Substitutions in a nanobody directed at a BppU N-terminal domain-containing protein

Target sequence: MAFFIKQNDTSPSLQATLKDGEGSAVDLTGASLRFHMREVGNNTAKVDDAATISDAVNGVVYYNWSAGDTDTIGSFEAEFEVTYVGGEIESFPNNRFIEVEITDDIA

Starting nanobody (VHH): QVQLQESGGGLVQAGGSLRLSCAVSGSILRDHTMDWYRQAPGKQRELVASLYIYGGTDYADSVKGRFTITRDNAKNTVYLQMNSLKPEDTAVYYCHASRIELGRGAEYYQYWGQGTQVTVSS

Predicted complex (target, then binder):
Amino acid sequence: MAFFIKQNDTSPSLQATLKDGEGSAVDLTGASLRFHMREVGNNTAKVDDAATISDAVNGVVYYNWSAGDTDTIGSFEAEFEVTYVGGEIESFPNNRFIEVEITDDIA
Amino acid sequence: QVQLQESGGGLVQAGGSLRLSCAVSGSILRDHTMDWYRQAPGKQRELVASLYIYGGTDYADSVKGRFTITRDNAKNTVYLQMNSLKPEDTAVYYCHASRIELGRGAEYYQYWGQGTQVTVSS
């Protein structure tokens, strides 16, 4: 299963809840957040931008697409990167990635 | 299990208004991004409006300024207020809920309503 967005669309935003290894929401108070996305098989990021923590205590985050982020049809993999107050860095998901599919906007 | 039930569709004259409702059961409305989609006969389903957990909204260009998505958390219900309706708004309207949880892996949840018909006569 994947997050789907049409080519050149900037909606919907990619919203997620970050969970720890026990399934509890991660408290992101004071943290900062980046969003990374690359095409499958490509080593160069297509997107590397700041993302938003919308509910820090409950681990709710989102990325709003900028112009150009969705201009290429294909399969992409993405992640959020958290930098905590103490400097610790953690990627979500921990072991995998967010699957993003950018599909044809013919209609 | 999460269930979505749309209501409020019907026949309306061009220039008129309708309010669609989507009642959510089996989960808390505020835990999901809520969307409305529509599909006219022979057309692809298209996103009409989104309401995010954080409260932000997005609209398709074809409906901006005419449609408004809102929620009532006490009733666990999302609404689509449709004003200044045009014949090209004729479609089945679907409520959609989704969320993504990111822990060790990514978990994707989505749910669809059965749809409600909106018909705008000229």

The site spans the target's N terminus, the stretch from S11 to K19 and the region from F92 to E99. Binder CDR1 and CDR2 sit over target S11 to Q15, with CDR2 also reaching S54 and Y62. CDR3 pairs backbone to backbone with target T17, K19, N94 and N95, and places its L102 among hydrophobic residues. Numbering is sequential along each chain rather than by an antibody scheme, and all substitutions are in the binder. Every structure and binding outcome here is predicted by modeling, not measured.

Computationally, the A106P mutant binds more favorably than the starting design. The CDR3 alanine only grazes the target, whereas proline rests against target P93, R96 and F97. Its ring probably fills this surface better and may stiffen the loop. A106P is carried forward.

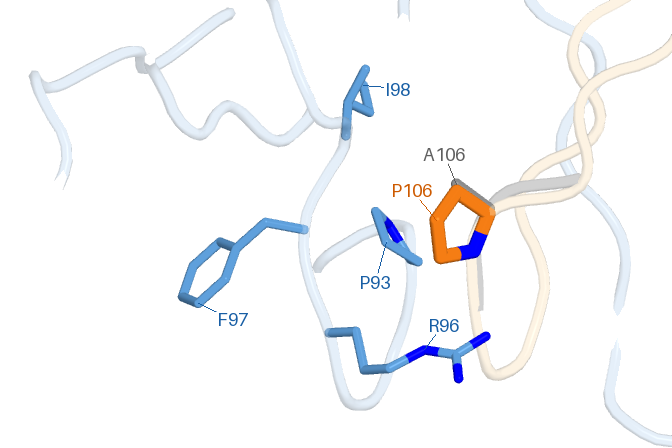
A106P beside target P93, R96, F97 and I98, with the old side chain in gray, the new one in orange and target residues in blue. Only one of the repeated predictions is pictured each time, with dashes for its possible hydrogen bonds; the discussion ignores those that don't recur across predictions.

Relative to the best design so far, R104L is predicted to bind about the same. This CDR3 position keeps its backbone hydrogen bonds to target N94 and N95, and leucine adds contact with N95. The backbone seems to matter more than the side chain here. R104 stays.

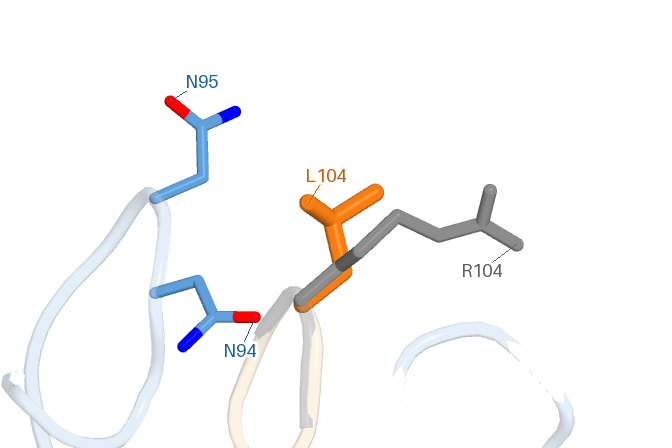
R104L beside target N94 and N95.

Introduced into this binder, G105N/P106V is a predicted setback. Asparagine adds a hydrogen bond to target N95, but valine touches target P93 and I98 and gives up proline's contacts with R96 and F97. Losing the proline is a plausible cause, although the two CDR3 changes are not separated.

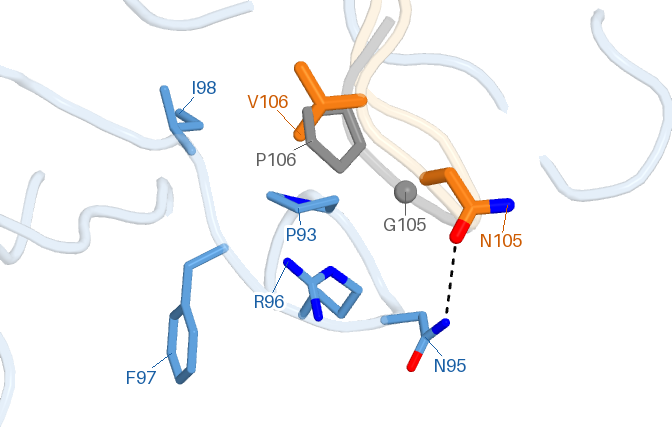
G105N/P106V with target P93, N95, R96, F97 and I98.

In the model, D58T/R99M binds comparably to the best design so far. Threonine in CDR2 loses the aspartate's hydrogen bond to target S11, while methionine in CDR3 removes a positive charge near target K19. A loss and a gain may cancel, or both may be minor. Neither substitution is kept.

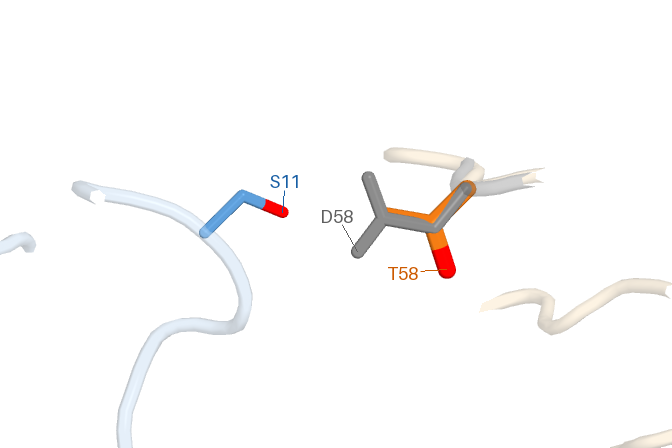
D58T near target S11, with the old binder laid onto the new pose.

Y52N/G103F/Y108D is predicted to bind far worse, and no reliable complex emerges. It removes the CDR2 tyrosine lying on target S13 and Q15 and the CDR3 tyrosine lying on target M1 and A2. It also puts a bulky ring where glycine pairs with the backbone of target N94. Any of these could be responsible.

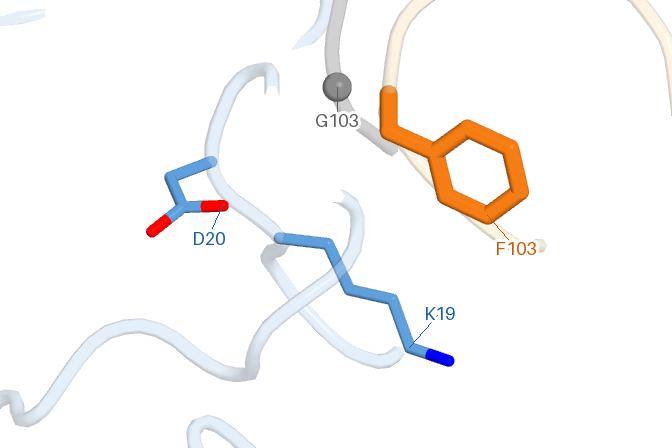
G103F near target K19 and D20.

Y52I/Y54R/L102V is a large setback for computed binding. Isoleucine lacks the tyrosine's hydrogen bond to the target S13 backbone, and arginine keeps contact with target S54 but not Y62. Valine preserves the backbone pairing at position 102 but no longer reaches target A16 or F80. Packing thus thins in both CDR2 and CDR3, and their shares of the loss are unknown.

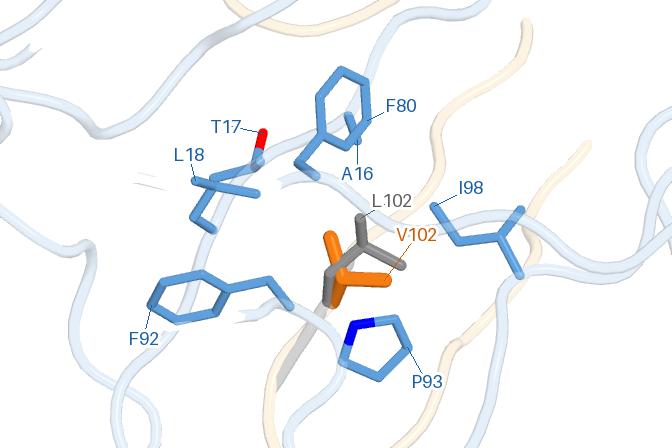
L102V among target A16, T17, L18, F80, F92, P93 and I98.

Computationally, the Y52F mutant binds less favorably than the best design so far. Without the hydroxyl, the hydrogen bond to the target S13 backbone disappears, and the ring's contacts move from target S13 and Q15 to P12. In this background, the hydroxyl appears to help hold the ring in place.

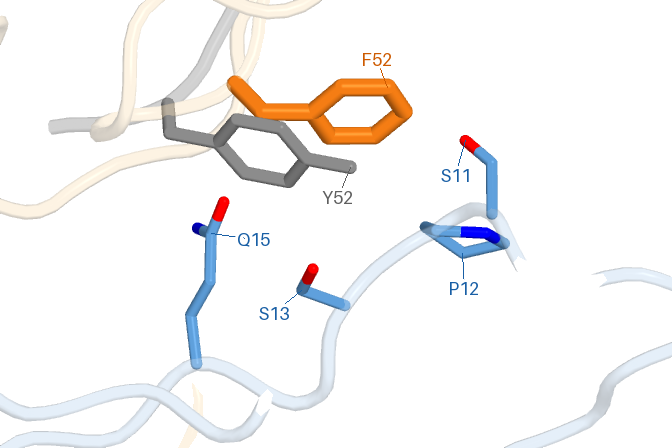
Y52F beside target S11, P12, S13 and Q15.

E101L/L102M/Y108R is expected to bind worse. Leucine at 101 adds contact with target T17 but removes a negative charge beside target K19, and methionine touches the same residues as L102 did. The clearest local loss is at 108, where arginine gives up the tyrosine's packing on target M1 and A2 and its hydrogen bond to the target E99 backbone. That may contribute, though it is not isolated.

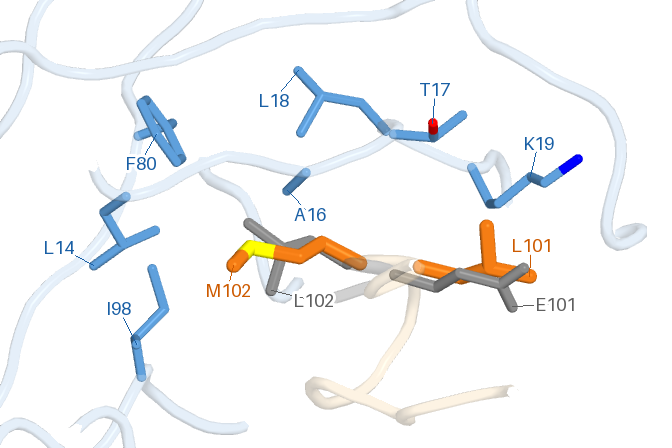
E101L/L102M with target L14, A16, T17, L18, K19, F80 and I98.

Introduced together, Y52T/Q110Y is a setback for predicted binding. The new CDR3 tyrosine extends from target M1 to A2 and hydrogen bonds to the A2 backbone. Threonine, however, loses target S13 and scarcely reaches Q15, and binder I53 loses its backbone hydrogen bond to Q15. The CDR2 losses probably outweigh the added contact.

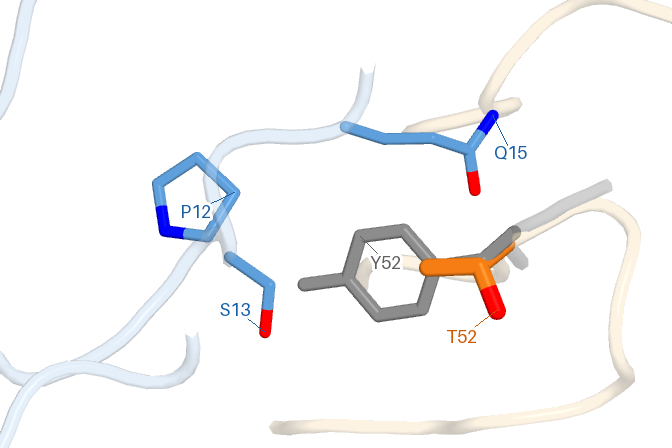
Y52T beside target P12, S13 and Q15.

The modeled I53Y/G103H mutant binds less favorably than the best design so far. Tyrosine keeps the backbone hydrogen bond to target Q15 but trades packing on it for contacts with target D55 and V60. Histidine keeps the pairing with target N94 and adds contact with K19, D20 and G21. These contacts do not readily explain the loss.

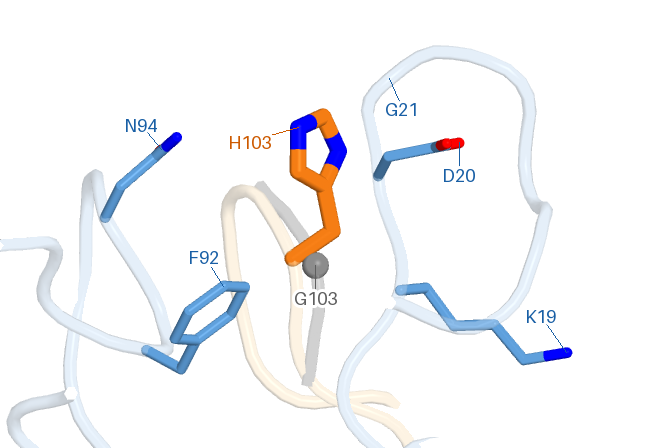
G103H with target K19, D20, G21, F92 and N94.

I100L/E101Q/L102Y is predicted to bind far worse and yields no dependable pose. All three substitutions lie in the CDR3 segment that runs along target T17 to K19. Tyrosine may be too large and polar for the leucine's hydrophobic pocket, but reshaping the side chain on target F3 and A16 or removing the charge near K19 could also matter.

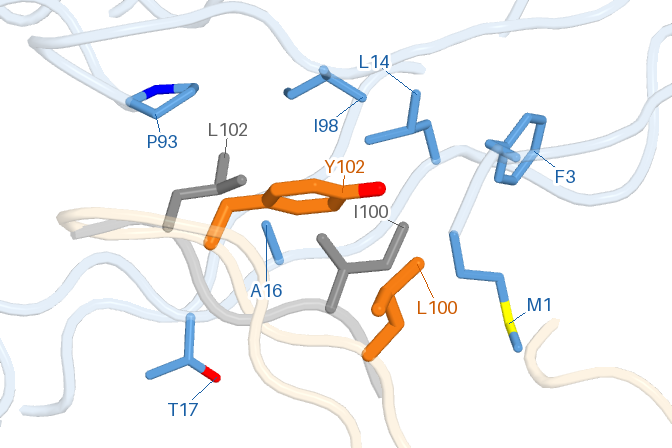
I100L/L102Y with target M1, F3, L14, A16, T17, P93 and I98.

T33V/I53T/D58E is an improvement for computed binding. Around target Q15, valine in CDR1 replaces a hydrogen bond with packing, while threonine in CDR2 adds a hydrogen bond and keeps the existing contacts. The longer glutamate retains target S11 and also hydrogen bonds to the side chain and backbone of S13. Binder E101 gains a salt bridge to target K19. The richer polar network plausibly explains the gain, and all three substitutions are carried forward.

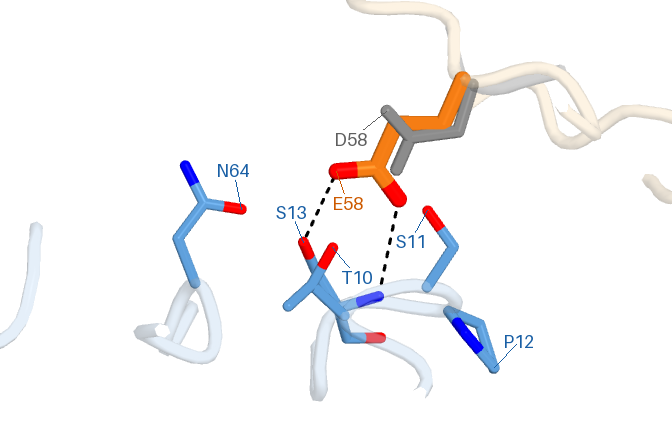
D58E with target T10, S11, P12, S13 and N64.

Computationally, the E58V mutant binds less favorably than this new best design. Valine is short and nonpolar, so it only brushes target S11 and P12 and forms none of the glutamate's hydrogen bonds. This single change suggests that the polar contacts with target S11 and S13 are useful.

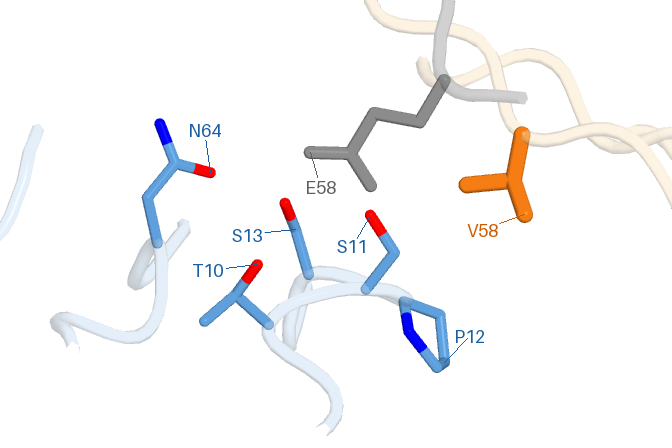
E58V with target T10, S11, P12, S13 and N64.

Relative to the best design so far, V33Q/Y108H is expected to bind far worse. Glutamine makes little contact with target Q15. Histidine still lies on target M1 and A2, but its hydrogen bond goes to the M1 backbone instead of that of target E99. Binder E58 also loses its bonds to target S13, so the disturbance appears to spread beyond the substituted positions.

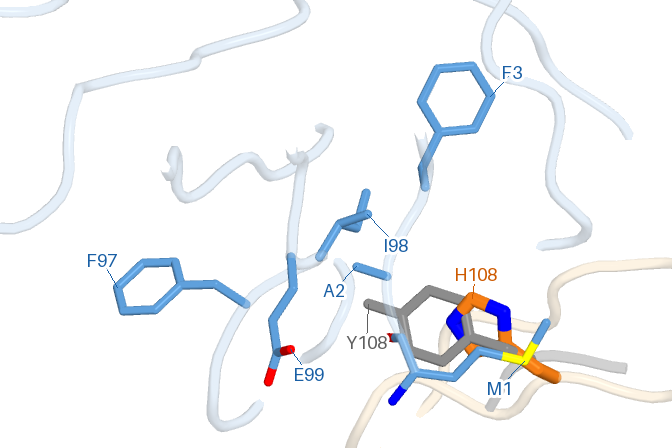
Y108H with target M1, A2, F3, F97, I98 and E99.

Y52E/L102F is a large predicted setback, with no credible model of the complex. It exchanges the ring on target S13 for a charged side chain and puts a larger, rigid group into the pocket around target L18, F80 and F92. Either change could disrupt the fit.

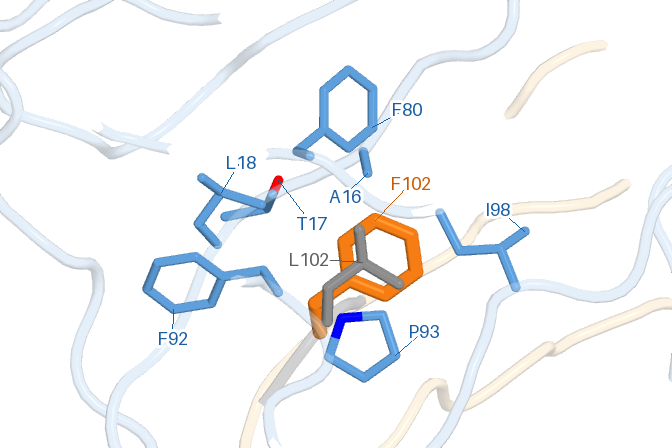
L102F among target A16, T17, L18, F80, F92, P93 and I98.

In the model, S50A/Y52F binds more favorably than the best design so far. The CDR2 serine had only grazed target P12, and alanine makes no steady contact. Phenylalanine loses the hydrogen bond to the target S13 backbone but lies on S13 and Q15. Y52F alone was unfavorable earlier, so context evidently matters. Binder E58 now bonds to that backbone and may make the hydroxyl dispensable, or A50 may help the ring settle. Both substitutions are carried forward.

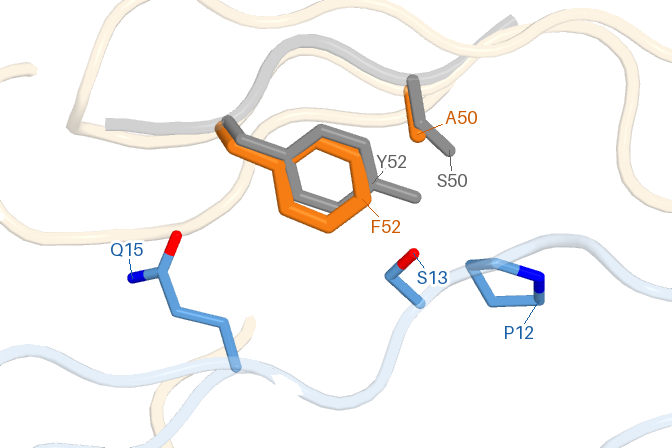
S50A/Y52F near target P12, S13 and Q15.

T53Y/G103P/R104P is predicted to bind far worse. Tyrosine again turns toward target D55 and V60, giving up threonine's packing and extra hydrogen bond at target Q15. P104 keeps the backbone bonds to target N94 and N95, but P103, which has no amide hydrogen, loses the bond to N94. Binder L102 also loses its pairing with target K19, which suggests that the prolines distort the loop.

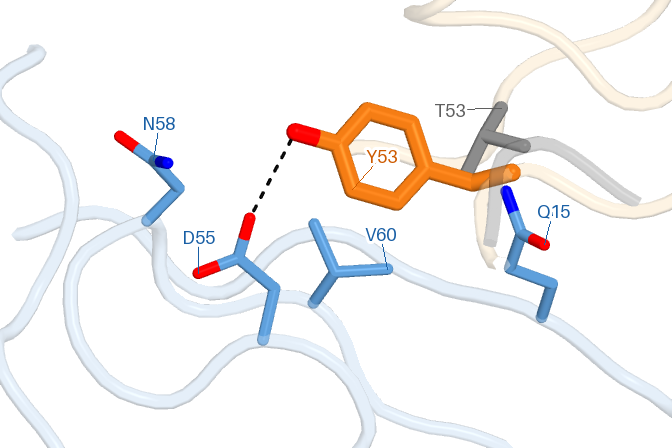
T53Y with target Q15, D55, N58 and V60.

Introduced alone, F52N is a large setback for modeled binding. The small, polar asparagine loses target S13 and hardly touches Q15. Together with the earlier substitutions here, this points to a need for an aromatic ring that covers the target strand.

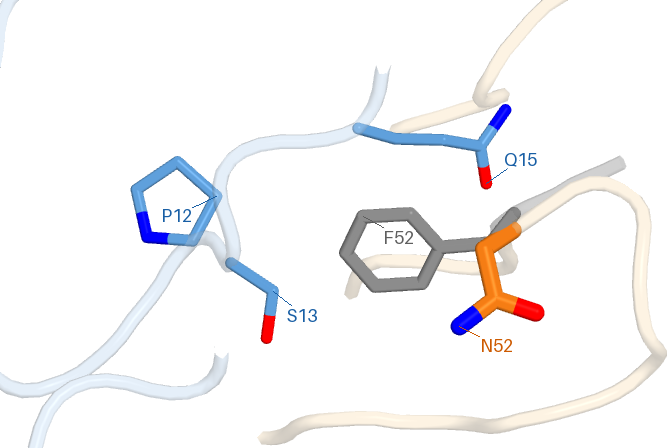
F52N beside target P12, S13 and Q15.

Computationally, T53I/R104Y/P106A binds less favorably than the best design so far. Isoleucine drops threonine's extra hydrogen bond to target Q15, and alanine gives up proline's packing on target P93, R96 and F97. Tyrosine keeps the backbone pairing and touches target N95, much as leucine did. The two reversions are therefore the likelier causes.

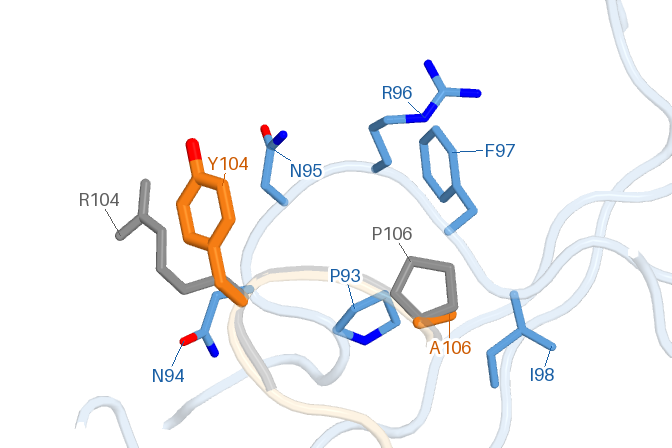
R104Y/P106A with target P93, N94, N95, R96, F97 and I98.

The best design overall carries T33V/S50A/Y52F/I53T/D58E/A106P. It is predicted to bind far better than the starting nanobody, with a confidently modeled interface.

Final sequence: QVQLQESGGGLVQAGGSLRLSCAVSGSILRDHVMDWYRQAPGKQRELVAALFTYGGTEYADSVKGRFTITRDNAKNTVYLQMNSLKPEDTAVYYCHASRIELGRGPEYYQYWGQGTQVTVSS

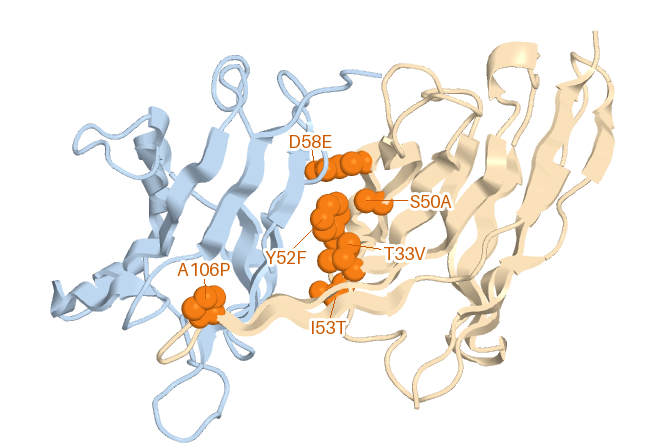
The whole final complex, with the target in pale blue, the binder in pale orange and side chains that differ from the start as orange spheres.

For this target, the predictions favor a CDR3 whose backbone pairs with target T17, K19, N94 and N95, with leucine at binder position 102 in the pocket formed by target A16, L18, F80, F92, P93 and I98. They favor proline at 106 against target P93, R96 and F97, while position 104 accepts leucine as readily as arginine. Binder I100 on target F3 and A16, G103 beside target N94, and Y108 on target M1 and A2 are best retained. Every mutant altering 100, 102, 103 or 108 is predicted to bind worse, though each carries other changes too.

Along target S11 to Q15, the predictions favor an aromatic ring at binder position 52, with phenylalanine preferred only in the background containing A50, V33, T53 and E58. They favor glutamate at 58 to reach target S11 and S13 and, with less direct evidence, compact valine at 33 and threonine at 53 around target Q15, with binder Y54 kept on target S54 and Y62. They argue against nonaromatic residues at 52 and valine at 58 and, more tentatively, against tyrosine at 53, aromatic rings at 102 and substitutions that disturb the CDR3 backbone pairing.